# Nanobody design against a Rhodanobacteraceae PAAR protein

The target is a zinc-binding Pro-Ala-Ala-Arg (PAAR) domain-containing protein from Rhodanobacteraceae.

Target sequence: MTGRLIVVGDLHSHGGTMEHGCAHARIDGLAIVRLGDEAACPQHGKTRVATASSGIRYHGAVAACDGDELECGAVLMARQHRVTRI

Starting nanobody, numbered sequentially along the chain: QVQLVESGGGLVQAGGSLRLSCAVSGRTFDIAYLGWFRQAPGKEREFVAGIVTENDKTYVADSAKGRFTISRDNAKNSVYLQMDSLKPEDTALYYCAALEVRYYSSTGSVDSKNYWGQGTQVTVSS

In silico complex, binder last:
Amino acid sequence: MTGRLIVVGDLHSHGGTMEHGCAHARIDGLAIVRLGDEAACPQHGKTRVATASSGIRYHGAVAACDGDELECGAVLMARQHRVTRI
Amino acid sequence: QVQLVESGGGLVQAGGSLRLSCAVSGRTFDIAYLGWFRQAPGKEREFVAGIVTENDKTYVADSAKGRFTISRDNAKNSVYLQMDSLKPEDTALYYCAALEVRYYSSTGSVDSKNYWGQGTQVTVSS
């Protein structure tokens, strides 16, 4: 594993966010995204995590890292999460 | 909320170059990704290039790699697409796009929204 894990709210290179993850595995309150989790792509519509390189399983599926890909070819990007002020 | 205004399109011969610009204005604090998409008549909109606002990392579609370069200027709130070695198949309406991401710490939830400009036409003649 060479990168940070992907969580709900992380970006992908086709201009969307990861909206689905493992309900039972969280980092800082955000669900971990794993192989096969669904995402929405502005270009391709419904797509899924196609690669997961972390080597770490959460409830039966391997977690995705920065640089892993969706089926549509988008590249997953781990980023720092900033709190939006009210 | 967020307004995107493209410019720089036009008619160019194959092998030529164009530089597209996109002025980004409005409530831009939560914009996490800026990019260019294109749509030719009768085809679906396709991703061309994007840039992450946090660290300026860029992504370019395979069809444009080695020919197109995305960049931005923070001081001018602008994003650019340098298009070199243009081909007739690059003919399309080119859209600037922004991805807004809001993170709600109390629930750990995330909300996101895409914004689109009206587009600028690029026509490449053979």

All structures and binding effects here are computed rather than measured, and may be mistaken.

## Round 1: Y33L, E54L

With Y33L and E54L, the nanobody ranks far below the starting design. Its Tyr33 in CDR1 hydrogen-bonds to the target's Ser13 backbone and lies against Gly15 and Met77, while Glu54 in CDR2 only grazes the target. The variant has no reliable pose, but losing the large aromatic side chain is a plausible cause.

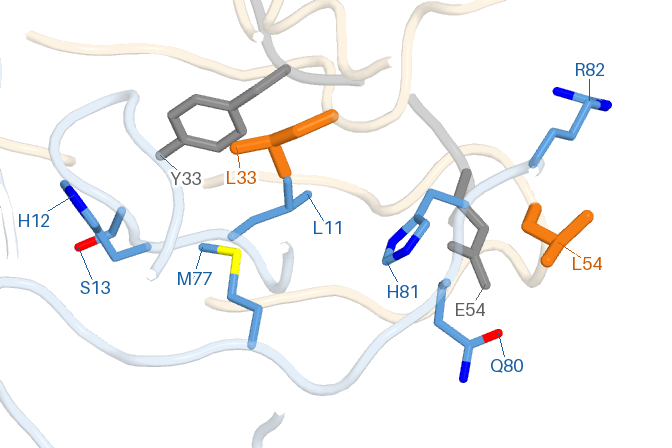
Y33L and E54L near target Ser13, Met77 and Gln80, with old side chains gray, new ones orange and target residues blue. In every panel, a dashed line is a polar contact in that particular model; the discussion ignores those that don't recur across predictions.

## Round 2: E54L, R102N, S112F

Combining E54L, R102N and S112F is predicted to diminish binding sharply. Of the original residues, only Ser112 in CDR3 makes a substantial contact, hydrogen-bonding to target Thr17. Phenylalanine lacks the hydroxyl and may be too bulky, though the model's placement is too uncertain to tell.

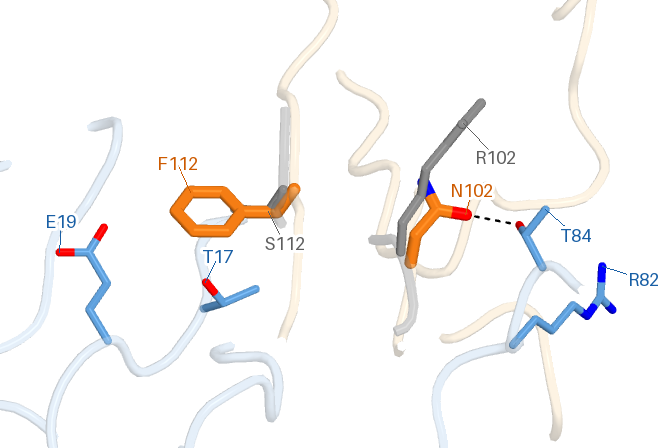
S112F and R102N with target Thr17, Glu19 and Thr84.

## Round 3: A32F, L99H

The pair A32F and L99H comes out far behind in the prediction. Ala32 in CDR1 rests on target Leu11, and Leu99 in CDR3 covers target Gly15 and Gly16. Either new ring could disturb this close fit, and no dependable complex emerges.

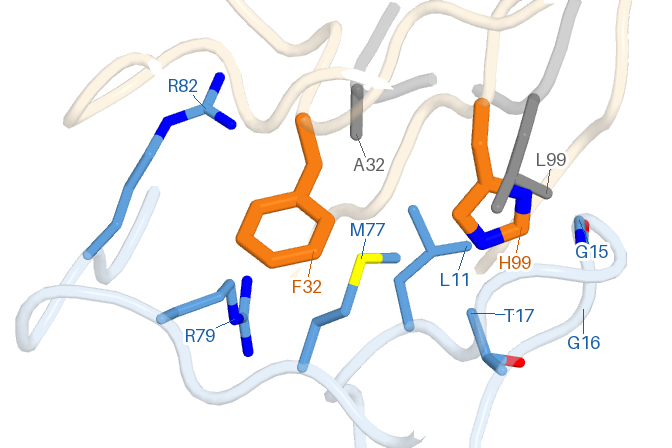
L99H and A32F with target Leu11, Gly15 and Gly16.

## Round 4: D30S, Y59R

D30S with Y59R ranks much worse, without a settled pose. The binder's Asp30 hardly reaches the target, whereas Tyr59 in CDR2 sits against target Ser13, Val75 and Met77. Putting a charge on that largely nonpolar patch is the likelier problem.

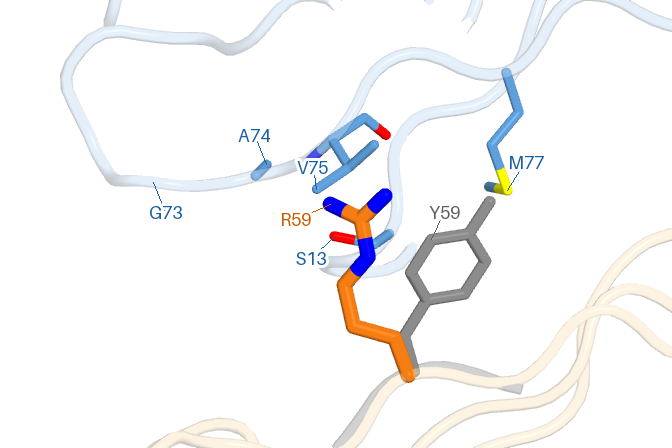
Y59R, laid onto the earlier pose, with target Ser13, Val75 and Met77.

## Round 5: L99S, S112D

A variant carrying L99S and S112D scores far below the starting design. Serine offers little to cover the target's glycines, and aspartate adds a negative charge near target Glu19. Both are possible causes, but the pose is too doubtful to judge.

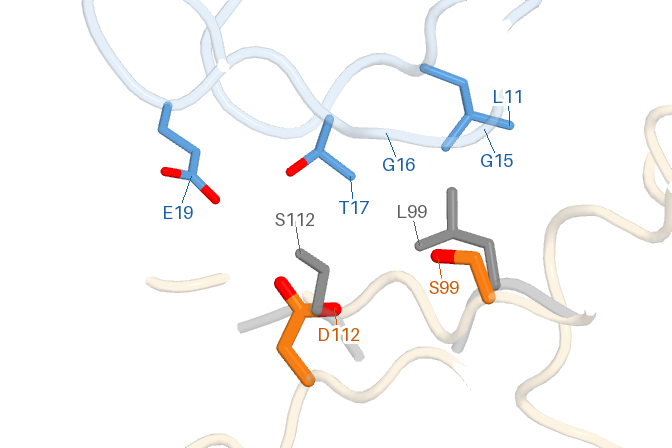
S112D and L99S, laid onto the earlier pose, with target Gly15, Gly16, Thr17 and Glu19.

## Round 6: D30L, L99Y

D30L and L99Y together rank far lower, and the nanobody cannot be placed reliably. Since its Asp30 is peripheral, suspicion falls on tyrosine fitting target Gly15 and Gly16 less well than leucine. The starting sequence remains the best design so far.

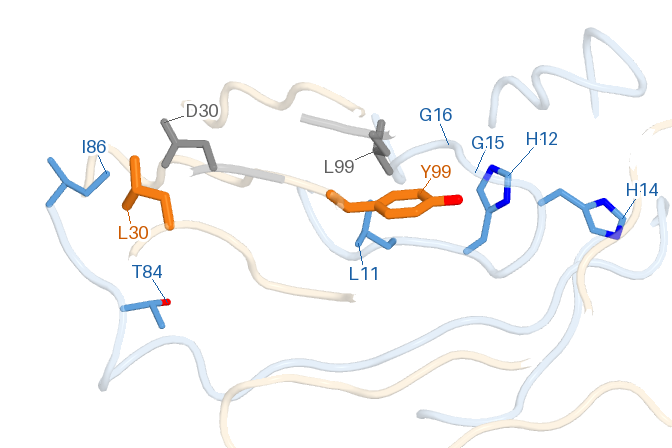
L99Y and D30L with target Gly15, Gly16 and Thr84.

## Round 7: Y33W, K57R

Y33W with K57R is predicted to boost binding greatly. The binder's Trp33 keeps the hydrogen bond to the target's Ser13 backbone and the packing on Gly15, while trading Met77 for His14. In CDR2, where Lys57 has no lasting contact, Arg57 forms a salt bridge with target Asp66 and lies against Met77. The binder's Ser112 also shifts from target Thr17 to Glu19.

The broader ring and the arginine's reach may both help. Both replacements are carried forward.

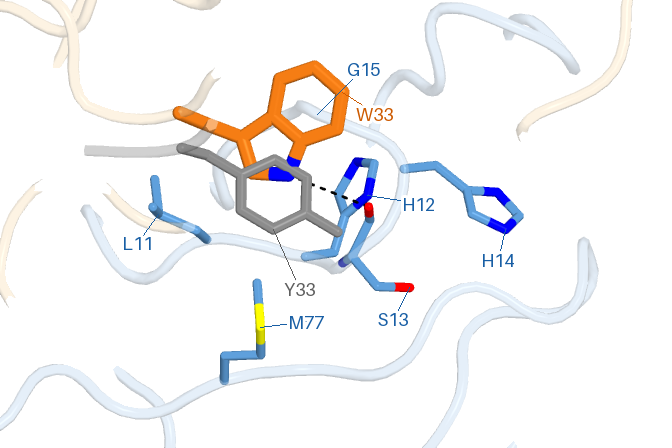
Y33W with target Ser13, His14, Gly15 and Met77.

## Round 8: W33T, R102F, V110A

W33T, R102F and V110A leave the variant far behind the best design so far in the prediction. The binder's Thr33 touches Leu11 instead of the target's Ser13–Gly15 stretch. In CDR3, Phe102 gives up arginine's contact with target Ile86, and Ala110 exchanges packing on target Val8 and Gly9 for a backbone hydrogen bond with Glu19. The pose moves, perhaps because so much packing is removed.

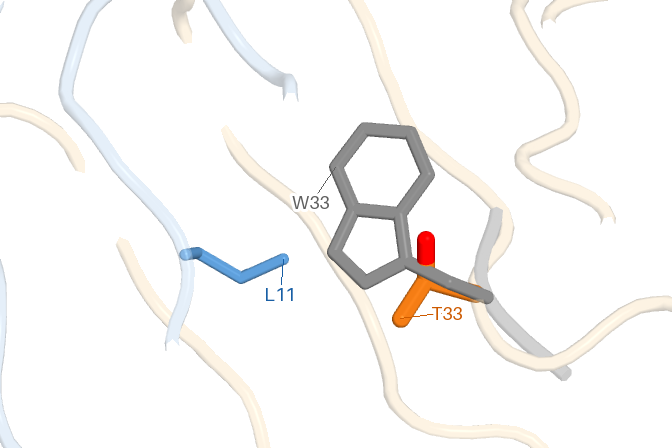
W33T beside target Leu11, with the old binder laid onto the new pose.

## Round 9: E54P, Y103H

E54P plus Y103H ranks much lower. In the best design so far, Glu54 makes a salt bridge with target Arg79 and hydrogen-bonds to the Gln80 and His81 backbone. Proline can do neither and rests on Arg82. In CDR3, Tyr103 lies against target Leu30 and Val83, but the smaller histidine only skims the surface. Either loss could account for the drop.

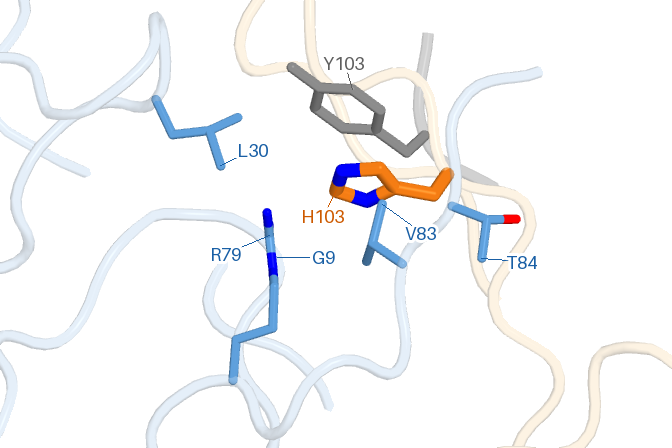
Y103H with target Gly9, Leu30, Arg79 and Val83.

## Round 10: L99I, Y103S

The L99I and Y103S variant scores far below the best design so far. Its Ile99, branched closer to the backbone than leucine, keeps target Gly15 but loses Gly16. Its Ser103 scarcely reaches target Leu30, and Trp33 loses hold of target Ser13. Side-chain shape and size both appear to matter, though their effects are not separated.

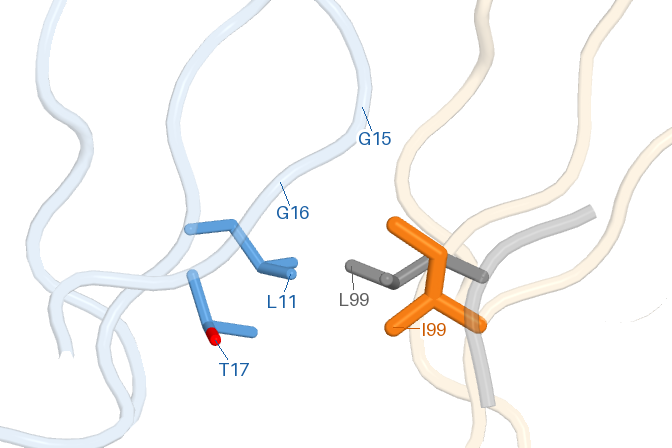
L99I with target Gly15, Gly16 and Thr17.

## Round 11: R57K, Y104R, N114T

Together, R57K, Y104R and N114T rank worse. Returning to Lys57 removes the contacts with target Asp66 and Met77, despite preserving the charge. In CDR3, Arg104 loses most of tyrosine's packing on target Ile86, and Thr114 lacks asparagine's hydrogen bond to the target's Gly15 backbone. The result fits a useful role for Arg57 without isolating it.

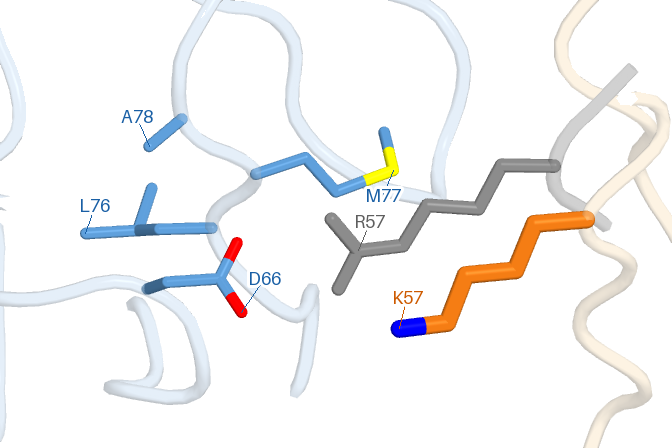
R57K with target Asp66 and Met77.

## Round 12: D30E, G108T

D30E with G108T ranks about level with the best design so far and is not kept. The longer Glu30 reaches target Arg79 for a salt bridge, and Thr108 in CDR3 meets target Arg26, where glycine makes only glancing contacts nearby. Meanwhile, the binder's Tyr103 loses target Val83 and its Val110 loses Val8, so gains and losses may cancel.

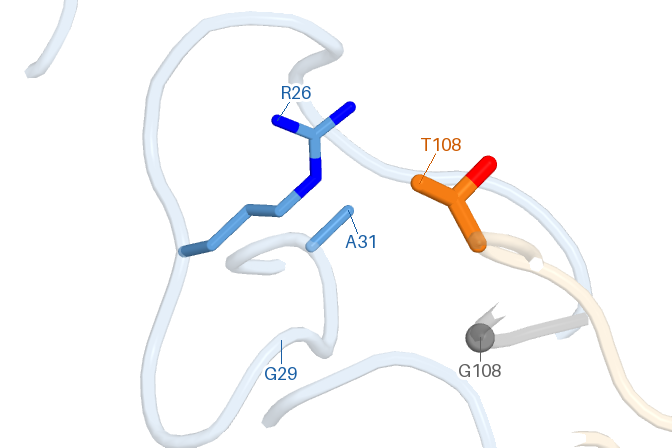
G108T with target Arg26, Gly29 and Ala31.

## Round 13: Y103R, Y104N, V110Y

The set Y103R, Y104N and V110Y is predicted to diminish binding. The binder's Arg103 only brushes target Leu30, and Asn104 leaves target Ile86. Its Tyr110 keeps valine's contacts with target Val8 and Gly9 and adds Leu30, which apparently does not make up for the two lost tyrosines.

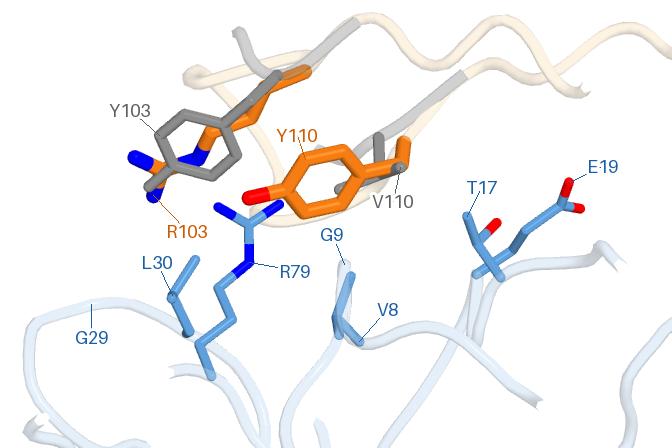
V110Y and Y103R with target Val8, Gly9 and Leu30.

## Round 14: D30N, V52P, D111S

D30N, V52P and D111S come out ahead in the prediction. In CDR2, Pro52 touches target Leu11 and Met77 just as valine does. The binder's position 30 stays out of steady contact, and 111 still grazes target Glu19. Its Trp33 gains target Leu11 but loses Ser13, including the hydrogen bond.

The contacts do not explain the gain. Proline may stiffen the loop, or removing Asp111 may ease repulsion from target Glu19. All three replacements are carried forward.

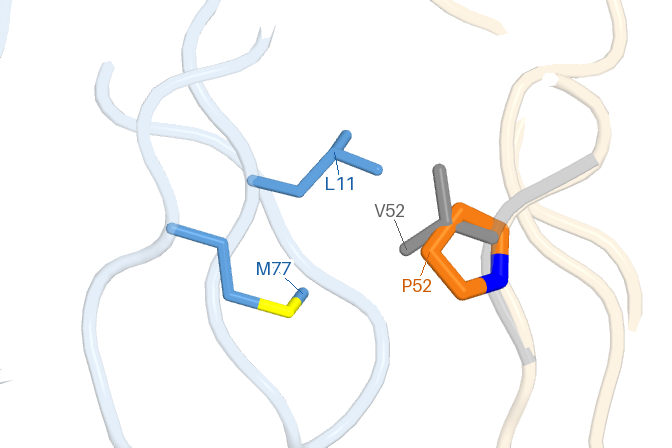
V52P with target Leu11 and Met77.

## Round 15: N30D, S109R

N30D, which restores the original aspartate, and S109R in CDR3 together score above the best design so far. Neither position holds a steady target contact before or after, so any effect is probably indirect. Elsewhere, the binder's Glu54, Tyr103 and Ser112 gain packing on target Arg79, Arg82 and Thr17, respectively, while Trp33 and Pro52 leave target Leu11. Both replacements are kept.

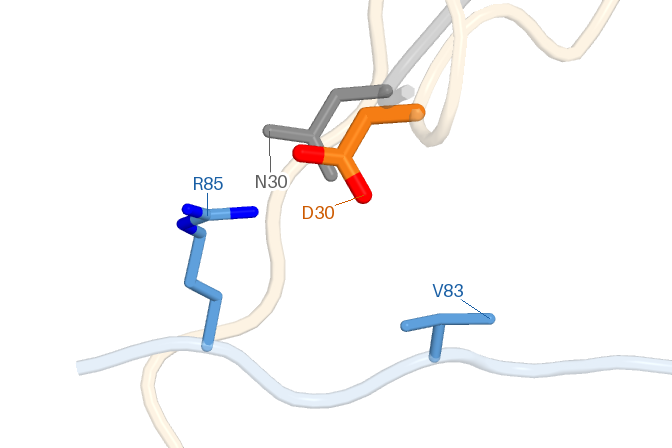
N30D with target Val83 and Arg85.

## Round 16: L99F, S106W

With L99F and S106W, the design ranks far worse. The binder's Phe99 keeps target Gly15 but swaps Gly16 for Leu11 and Thr17. The pose shifts, taking Trp33 off target His14 and Gly15. Position 106 in CDR3 has no stable contact as either residue, which makes the bulkier ring at 99 the likelier cause.

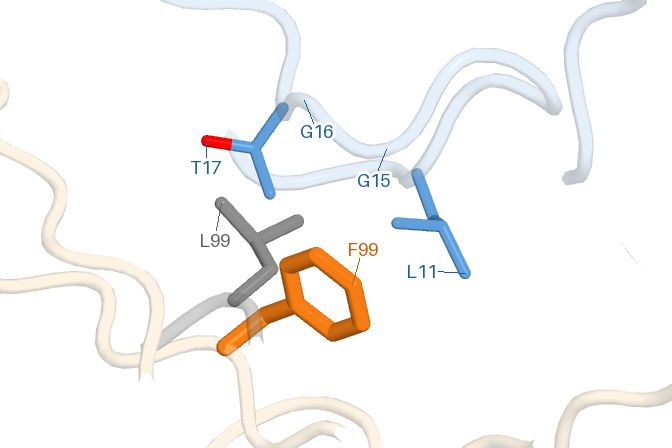
L99F with target Leu11, Gly15, Gly16 and Thr17.

## The final design

The best design overall comes from round 15 and carries Y33W, V52P, K57R, S109R and D111S. It ranks far above the start, and its interface is predicted with confidence.

Final sequence: QVQLVESGGGLVQAGGSLRLSCAVSGRTFDIAWLGWFRQAPGKEREFVAGIPTENDRTYVADSAKGRFTISRDNAKNSVYLQMDSLKPEDTALYYCAALEVRYYSSTGRVSSKNYWGQGTQVTVSS

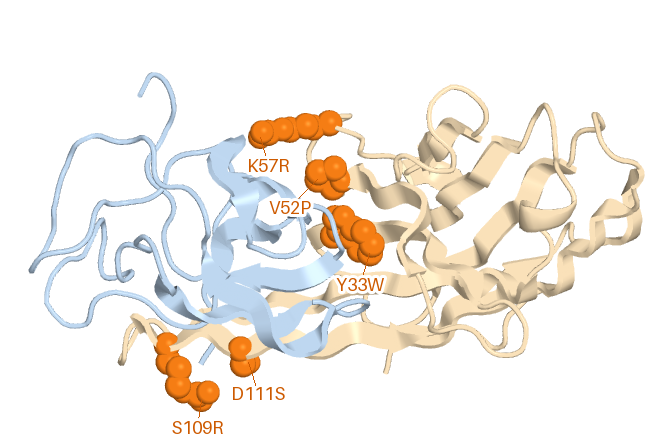
The final complex, with the target pale blue, the binder pale orange and side chains that differ from the start as orange spheres.

## What this target wants from a binder

The predictions favor close cover of the target's Ser13–Gly16 stretch, with a large aromatic at binder position 33 and leucine at 99. Glycines have no side chain, so the fit probably depends on the shape the binder presents. Every variant replacing Leu99 ranks far lower, although each carries another replacement. The binder's framework Phe47 and the hydrogen bond from its Asn114 also engage this stretch.

In CDR2, the favored design places Pro52, Arg57 and Tyr59 around target Met77. Arg57 pairs with target Asp66, and Glu54 hydrogen-bonds to the target's Gln80 and His81 backbone. In CDR3, the predictions favor tyrosines at 103 and 104, against target Leu30 and Ile86, and a small polar Ser112 beside target Thr17 and Glu19.

The predictions argue against shrinking these aromatics, reshaping Leu99, or adding bulk at binder positions 32 and 112, with the caution that no replacement is tested alone. Extra contacts at the edge need not raise the ranking, while changes that make no new contact of their own sometimes do.